The antitoxin Xre/MbcA/ParS-like toxin-binding domain-containing protein from Deinococcus sp. Leaf326 poses a mixed chemical problem. The site combines aromatic and aliphatic side chains, which favor burial, with an arginine, small polar residues and backbone groups that need water or a polar partner.

Target sequence: MMTTIPGSKPIMLVNGVPIYPQEERTTPVTEAEVEQLALTLTGSAQSAHAWMDRPNVTLRGQTPREAVRAGQGQRAVGILQAF

Starting binder, a 94-residue minibinder: SEEEEELRELERYIEEAAEIRREVERGGDPEEAAVDALNVTAAFKFRVRDLLERSEDPEVKRRARRLRLIFRRKAERLKALIRRKLEEEAEAAS

Computed backbone of the complex, before any changes:
């Protein structure tokens, strides 16, 4: 499964699976990928799940899950990359 | 001025990070704190980046860079505290 451009550097590894920036992806980021990144960064599956469903001022009031479903998941990744 | 107001907004985010830390220290829920820390960090970083990119005033830029350094130190401490508290909860539940 090819989700990135060859030679790309991942943002991080999640359970051994690399996560890549949007500019280097061939497919949109998924809800599962965003939630996994949040889990890795917080260290808590419960915090990651709650974050996915909390309205976010940086997303203009959308939740991260809503942003992903609207095709704007890279905005949610940007929040996590700032962490 | 508008840039002065942006600098005050950055200071408010720094205080918010400090309040999240104080709440965790008082026994507040570290899982809620992790969510809050994610959000305040992004809000600060995007605002300070935007101000540094747009401002033509060297003094505003110097002040923004100082606030960025202060925030980075506070955010690092906050994240370490939250991680420790989450680990303590996980161990207590096992």
């Amino acid at each position: 499964m090819m989700t990135t451009i060859p030679g790309s550097k991942p943002i991080m590894l999640v359970n051994g699976v690399p996560i890549y920036p949007q500019e280097e992806r061939t497919t949109p980021v998924t809800e599962a990928e965003v939630e996994q990144l949040a889990l890795t960064l917080t260290g808590s599956a419960q915090s990651a799940h709650a974050w996915m469903d909390r309205p976010n001022v940086t997303l203009r009031g959308q939740t991260p899950r809503e942003a992903v479903r609207a095709g704007q998941g890279q905005r949610a990744v940007g929040i996590l990359q700032a962490f | 001025s508008e840039e002065e107001e942006e600098l005050r907004e950055l200071e408010r985010y720094i205080e918010e990070a400090a309040e999240i830390r104080r709440e965790v220290e008082r026994g507040g829920d570290p899982e809620e704190a992790a969510v809050d820390a994610l959000n305040v960090t992004a809000a600060f970083k995007f605002r300070v980046r935007d101000l540094l990119e747009r401002s033509e005033d060297p003094e505003v830029k110097r002040r923004a860079r100082r606030l960025r350094l202060i925030f980075r130190r506070k955010a690092e401490r906050l994240k370490a505290l939250i991680r420790r508290k989450l680990e303590e909860e996980a161990e207590a539940a096992s």

All structures and binding effects described here are computed predictions, not measurements. The binder meets the target mainly through its second helix, with help from its third. Every change is to the binder, and each design is built on and compared with the best design so far, initially the starting one.

## Design 1

Val35→Lys + Phe46→Met + Leu86→Asn replaces three hydrophobic residues. Val35 rests against target Ser47, Trp51 and Arg54, Phe46 against target Thr58 and Ile79, and Leu86 against target Ser44. The combination is predicted to destabilize the complex greatly, and no reliable pose emerges. Lysine near the target's arginine may be unfavorable, but its effect cannot be separated from the others.

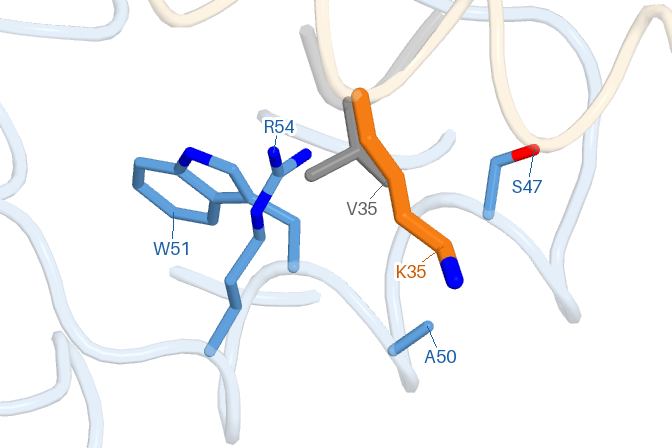
Val35→Lys beside target Ser47, Trp51 and Arg54, with the old side chain gray, the new one orange and target residues blue. These views use one predicted model apiece and draw its polar contacts as dashes; a bond that most other predictions lack is treated as absent in the text.

## Design 2

Ala34→Tyr puts an aromatic ring where a methyl group meets target Thr42. This is predicted to destabilize the complex severely. The binder has no dependable placement, possibly because the rigid ring cannot fit between the two proteins.

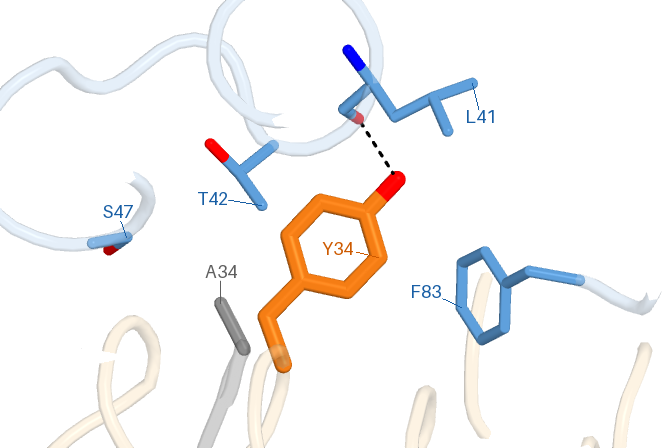
Ala34→Tyr near target Leu41, Thr42 and Phe83.

## Design 3

Leu38→Ile alters a residue nestled among target Thr42, Trp51, Leu80 and Phe83. The change is predicted to stabilize the complex greatly. Isoleucine keeps the same partners, while binder Val35 gains target Ala50 and binder Arg83 loses its hydrogen bond to the backbone of target Leu41. Branching closer to the backbone may suit this hydrophobic pocket, though the contacts alone do not explain the gain. This becomes the best design so far.

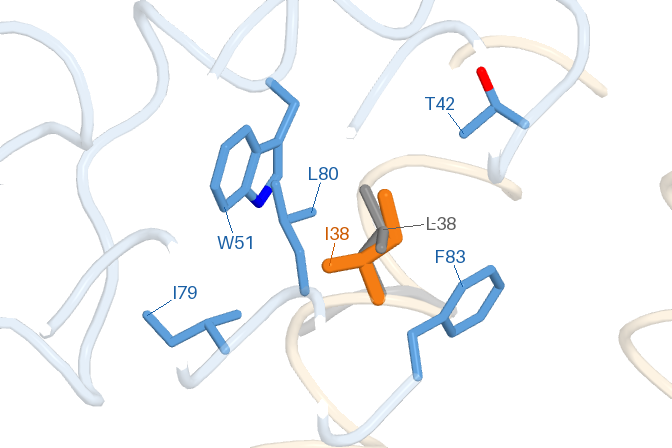
Leu38→Ile among target Thr42, Trp51, Leu80 and Phe83.

## Design 4

Glu32→Asp shortens the acid that forms a salt bridge with target Arg54. Predicted stability is essentially unchanged. Aspartate makes the same bridge, suggesting that the flexible arginine accommodates either length. The change is not kept.

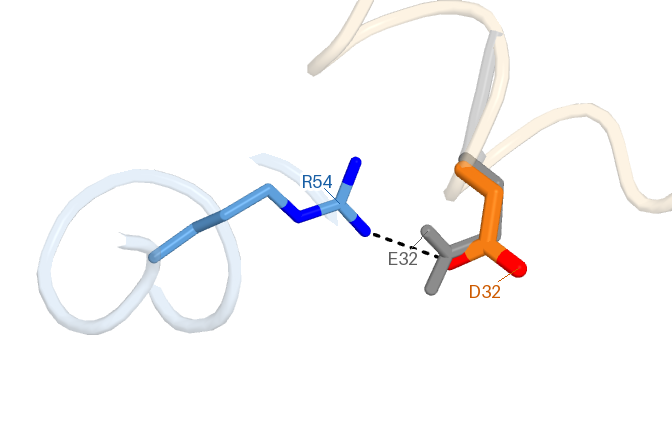
Glu32→Asp beside target Arg54.

## Design 5

Glu31→Ser trims a residue that lies against and hydrogen-bonds to target Gln46, with a backbone hydrogen bond to target Ser47. The complex is predicted to be about as stable as before. Serine bonds instead to the backbone of target Thr42, which binder Ile38 stops touching. One polar arrangement seems to substitute for another, and Glu31 stays.

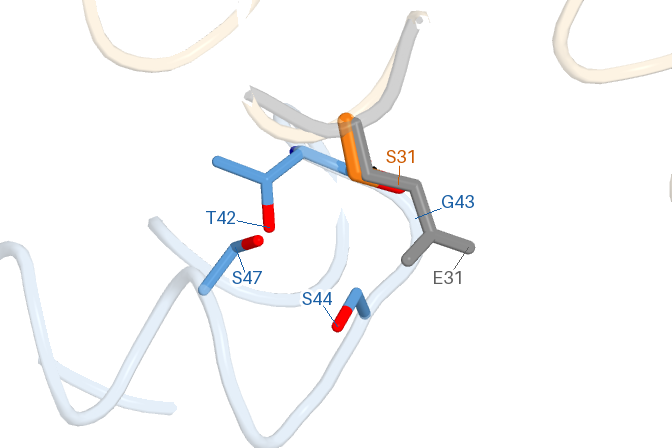
Glu31→Ser near target Thr42, Ser44 and Ser47, with the old binder laid onto the new pose.

## Design 6

In Lys45→Asn + Leu86→Gln, the original lysine lies against target Ala82 and hydrogen-bonds to its backbone, while the leucine touches target Ser44. A large destabilization is predicted. Asn45 preserves the Ala82 contacts, but Gln86 only grazes target Ser44 and Ser47. Binder Glu31 and Val35 lose target Ser47, and binder Phe46 trades target Thr58 for Ala82. Either change could be shifting the helix's seating.

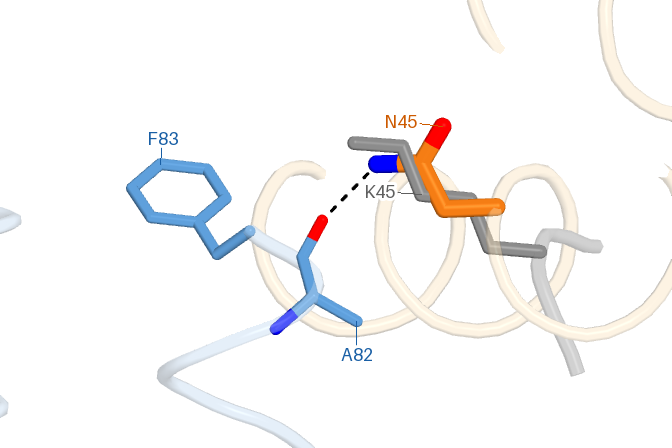
Lys45→Asn beside target Ala82 and Phe83.

## Design 7

Glu31→Thr + Glu32→Ala + Val35→Asp revises the contacts with target Gln46 and Ser47, the bridge to target Arg54, and valine's packing around target Ala50 and Trp51. Together these are predicted to destabilize the complex sharply, leaving the pose uncertain. Burying aspartate against tryptophan could be costly, although no change is tested alone.

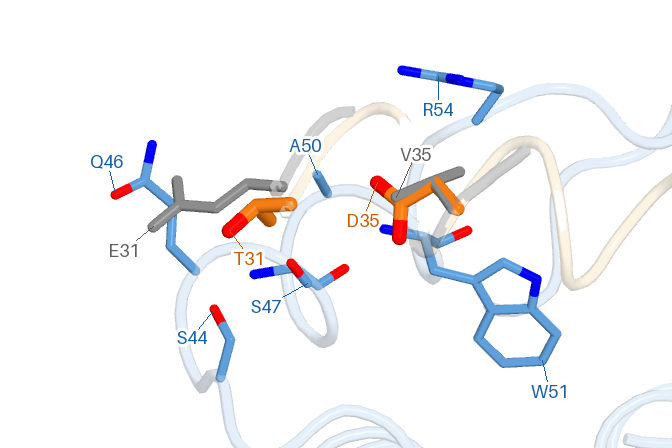
Val35→Asp and Glu31→Thr near target Gln46, Ser47 and Trp51, with the variant laid onto the earlier design's pose.

## Design 8

Glu32→Arg reverses the charge of a salt-bridge partner of target Arg54. The reversal is predicted to destabilize the complex substantially. Arg32 lies against Arg54, and binder Ile38 loses target Thr42. Repulsion between neighboring positive charges is the likely cause.

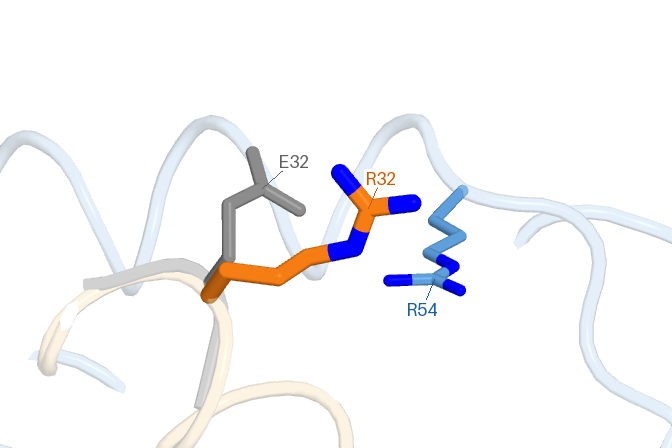
Glu32→Arg beside target Arg54.

## Design 9

Glu31→Gln + Ile38→Leu + Lys45→Arg makes conservative swaps at residues facing target Gln46 and Ser47, the Trp51 pocket, and Ala82, respectively. The prediction is a much less stable complex. Leu38 and Arg45 keep their predecessors' partners, and Gln31 moves its side-chain hydrogen bond to target Ser44. Given design 3, the return to leucine plausibly contributes.

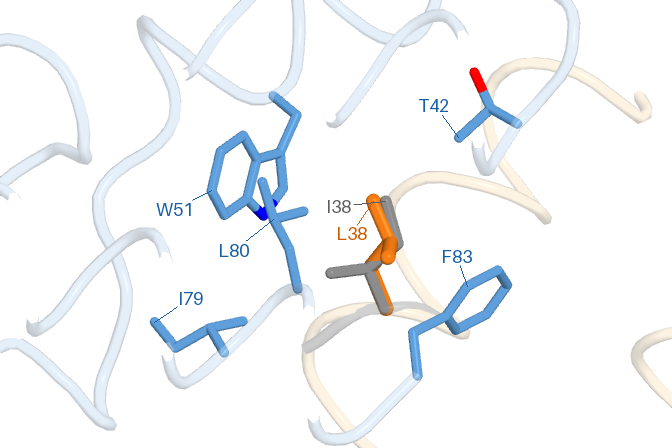
Ile38→Leu among target Thr42, Trp51, Leu80 and Phe83.

## Design 10

Glu32→Phe + Val35→His + Ala37→Glu replaces the acid paired with target Arg54, the valine against target Trp51, and an alanine skimming target Phe83. These changes are predicted to destabilize the complex heavily, and no convincing pose is found. Added bulk or polar groups beside the target's aromatic rings could be responsible.

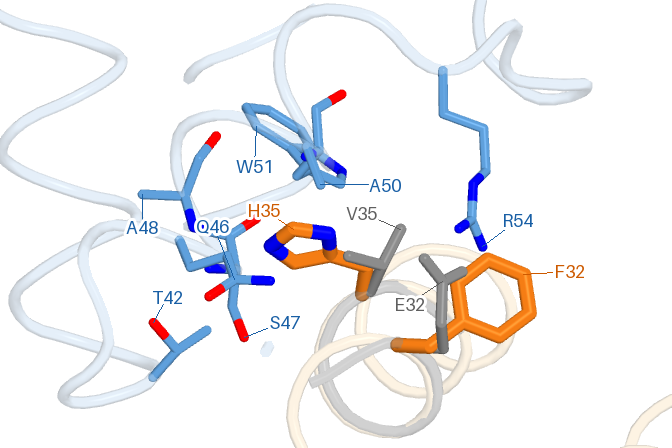
Val35→His and Glu32→Phe near target Ser47, Trp51 and Arg54, with the variant laid onto the earlier design's pose.

## Design 11

Ala42→Met lengthens a side chain that sits against target Ile79. Strong destabilization is predicted, with no trustworthy pose. Although methionine is hydrophobic like its neighbor, the helix probably approaches too closely here to house it comfortably.

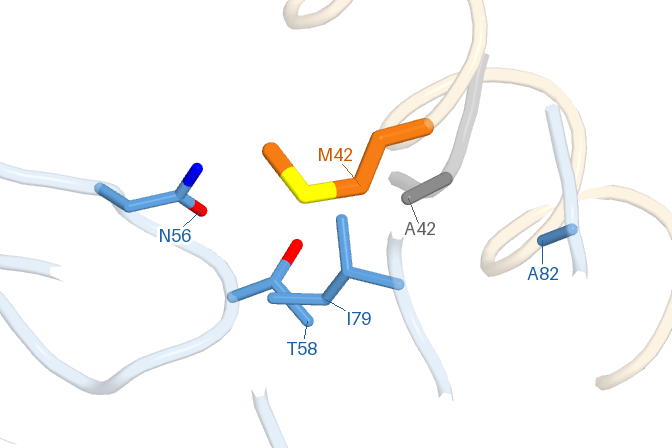
Ala42→Met near target Thr58, Ile79 and Ala82.

## Design 12

Ala34→Met + Ile38→Val + Leu86→Asp changes an alanine now just brushing target Thr42 and Ser47, the pocket isoleucine, and the leucine on target Ser44. The set is predicted to destabilize the complex. Met34 reaches target Thr42 and Phe83, but Val38 retains only target Trp51 and Phe83, and Asp86 scarcely meets Ser44. An underfilled pocket is one possible explanation.

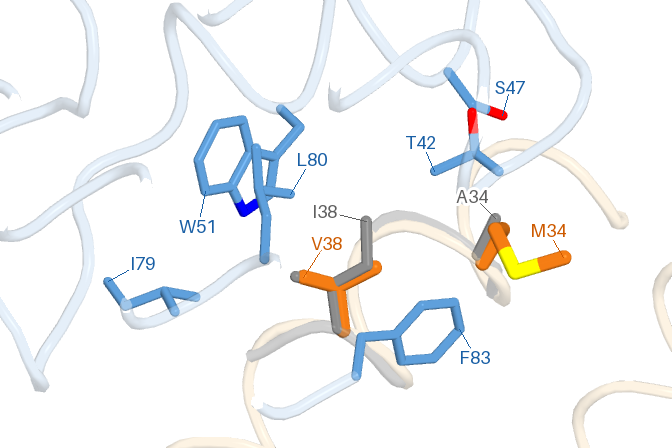
Ile38→Val and Ala34→Met near target Thr42, Trp51, Leu80 and Phe83.

## Design 13

Ala37→Val enlarges a residue in glancing contact with target Phe83. This is predicted to destabilize the complex markedly. Valine does pack against Phe83, and binder Phe46 gains target Ala82, so the contacts do not explain the loss. Crowding or valine's weaker preference for helices may matter.

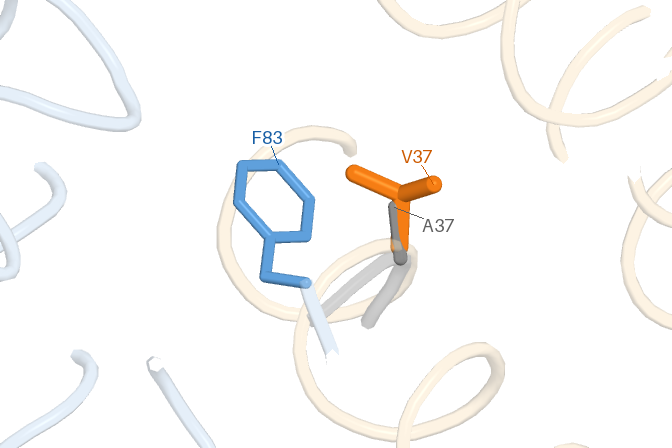
Ala37→Val beside target Phe83.

## Design 14

Glu32→Pro + Val48→Ala replaces the acid bridging to target Arg54 and a valine with no lasting target contact. The pair is predicted to stabilize the complex. Pro32 gives up the bridge and only brushes target Ser47. Binder Glu31 leaves target Gln46 for hydrogen bonds to Ser44 and Ser47, binder Ile38 gains target Leu41, and binder Val35 loses target Ala50.

Proline may steady the start of the helix, and alanine favors helical structure, but neither can be credited alone. Both carry forward in the best design so far.

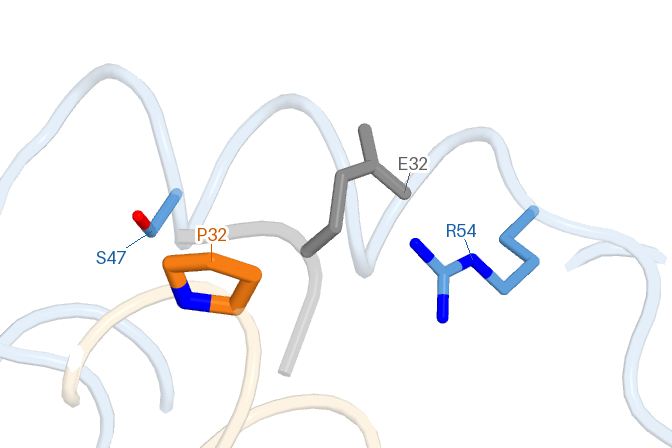
Glu32→Pro near target Ser47 and Arg54.

## Design 15

Glu5→Arg + Leu86→Met alters a first-helix residue without steady target contact and a leucine now resting on target Thr42 and Gly43. The result is a predicted destabilization. Arg5 likewise finds no target partner, and Met86 makes only faint contact with target Thr42 and Ser47. Looser packing or altered charge within the binder could contribute.

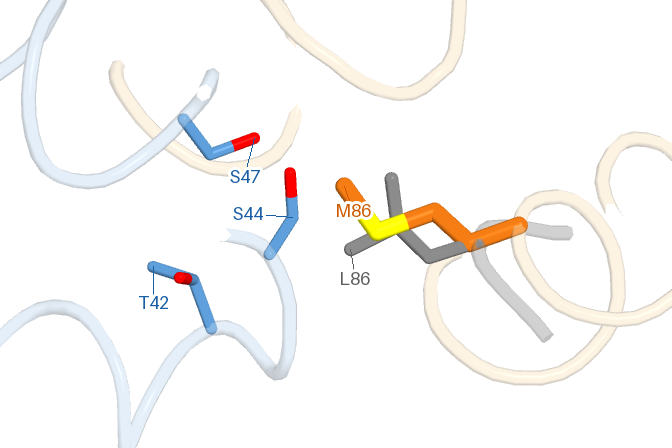
Leu86→Met near target Thr42, Ser44 and Ser47, with the old binder laid onto the new pose.

## Design 16

Glu31→His + Arg49→His + Leu86→Met replaces the glutamate bonded to target Ser44 and Ser47, an arginine lacking a steady target partner, and the leucine on target Thr42 and Gly43. These are predicted to stabilize the complex. His31 hydrogen-bonds to the backbone of target Thr42 and lies against Gly43 and Ser44, Met86 packs against Thr42, and His49 makes no lasting contact.

A flat, polar ring may suit this stretch of target backbone. Met86 also appears in design 15, so its value remains unclear. All three changes enter the best design so far.

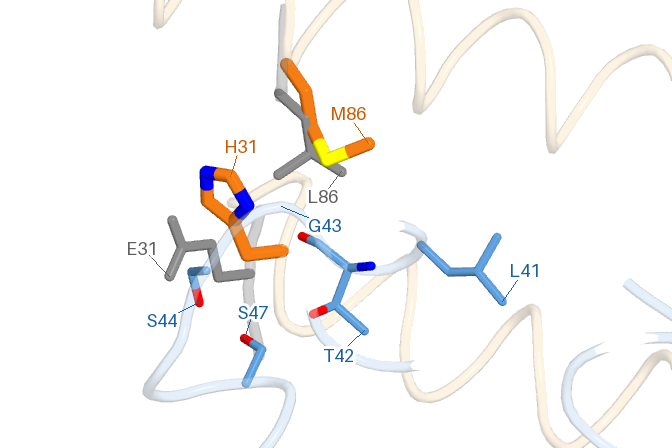
Glu31→His and Leu86→Met near target Thr42, Gly43 and Ser44.

## Design 17

Ala42→Leu + His49→Leu changes the alanine against target Ile79 and a histidine with no steady target contact. The complex is predicted to be far less stable, and the binder's placement becomes uncertain. Crowding at position 42 would agree with design 11, though Leu49 may also contribute.

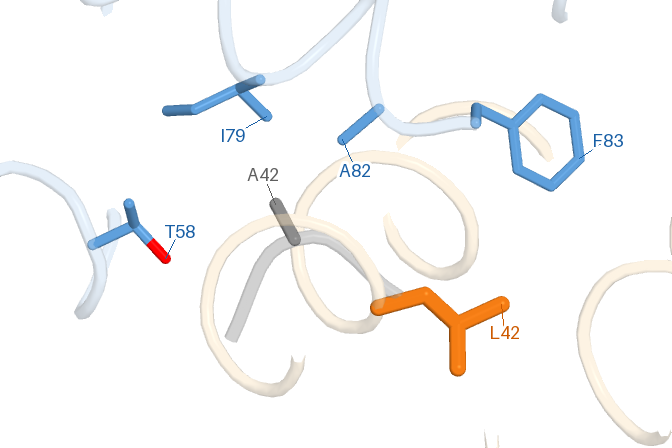
Ala42→Leu near target Thr58, Ile79 and Ala82, with the variant laid onto the earlier design's pose.

## Design 18

Thr41→Val exchanges a hydroxyl for a methyl on a residue touching target Phe83. Predicted stability hardly moves. The similarly shaped valine keeps that contact, suggesting the hydroxyl is dispensable. Thr41 is retained.

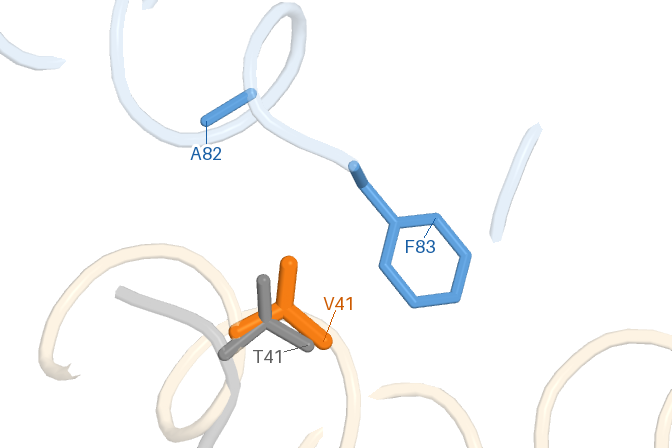
Thr41→Val beside target Ala82 and Phe83.

## Design 19

Pro32→Ile + Ala42→Met + Lys45→Glu changes residues that graze target Ser47, touch target Ile79 and bond to the backbone of target Ala82, respectively. This is predicted to destabilize the complex greatly. Ile32 has no steady partner, Met42 reaches target Met12, Thr58 and Ile79, and Glu45 only skims target Leu13 and Gly16. Binder Val35 gains target Thr42, while binder Phe46 loses target Gly78. Glutamate cannot donate lysine's hydrogen bond, and methionine may displace the helix.

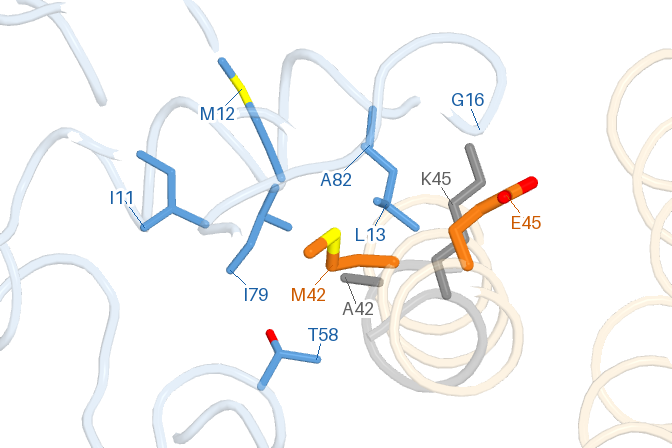
Ala42→Met and Lys45→Glu near target Met12, Leu13, Ile79 and Ala82.

## The final design and its interface

Design 16 is the best overall, carrying Glu31→His + Glu32→Pro + Leu38→Ile + Val48→Ala + Arg49→His + Leu86→Met. Its modelled interface is confident, and the complex is predicted to be far more stable than the starting one.

Final sequence: SEEEEELRELERYIEEAAEIRREVERGGDPHPAAVDAINVTAAFKFRAHDLLERSEDPEVKRRARRLRLIFRRKAERLKALIRRKMEEEAEAAS

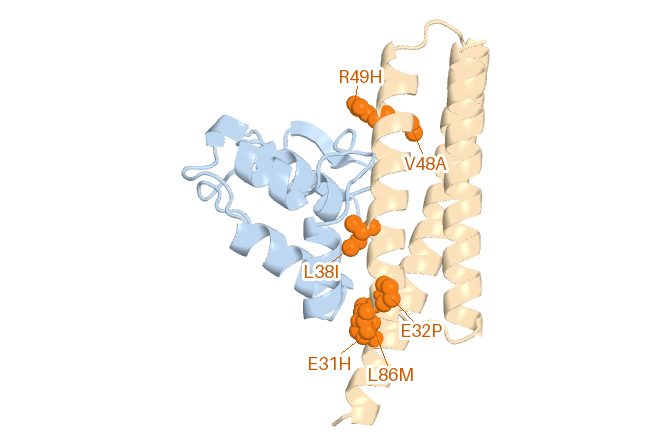
The final complex, with the target pale blue, the binder pale orange and side chains that differ from the start as orange spheres.

The predictions favor a closely fitted helix with isoleucine at binder position 38, among target Leu41, Trp51, Leu80 and Phe83. Binder Val35 and Phe46 extend the hydrophobic contact, though neither is varied alone. Alanine is favored at binder positions 34, 37 and 42, while either threonine or valine suits position 41.

Around this core, binder Asn39 hydrogen-bonds to target Trp51 and Asn56, Asp36 pairs with target Arg54, and Lys45 and Lys79 bond to the backbone of target Ala82 and Phe83. Of these binder residues, only Lys45 is varied, and never alone. Position 31 accepts several polar side chains, and position 32 takes an acid or, alongside Ala48, proline. The predictions argue against a positive charge facing target Arg54 and against enlarging the interface alanines, even when a larger side chain adds contact.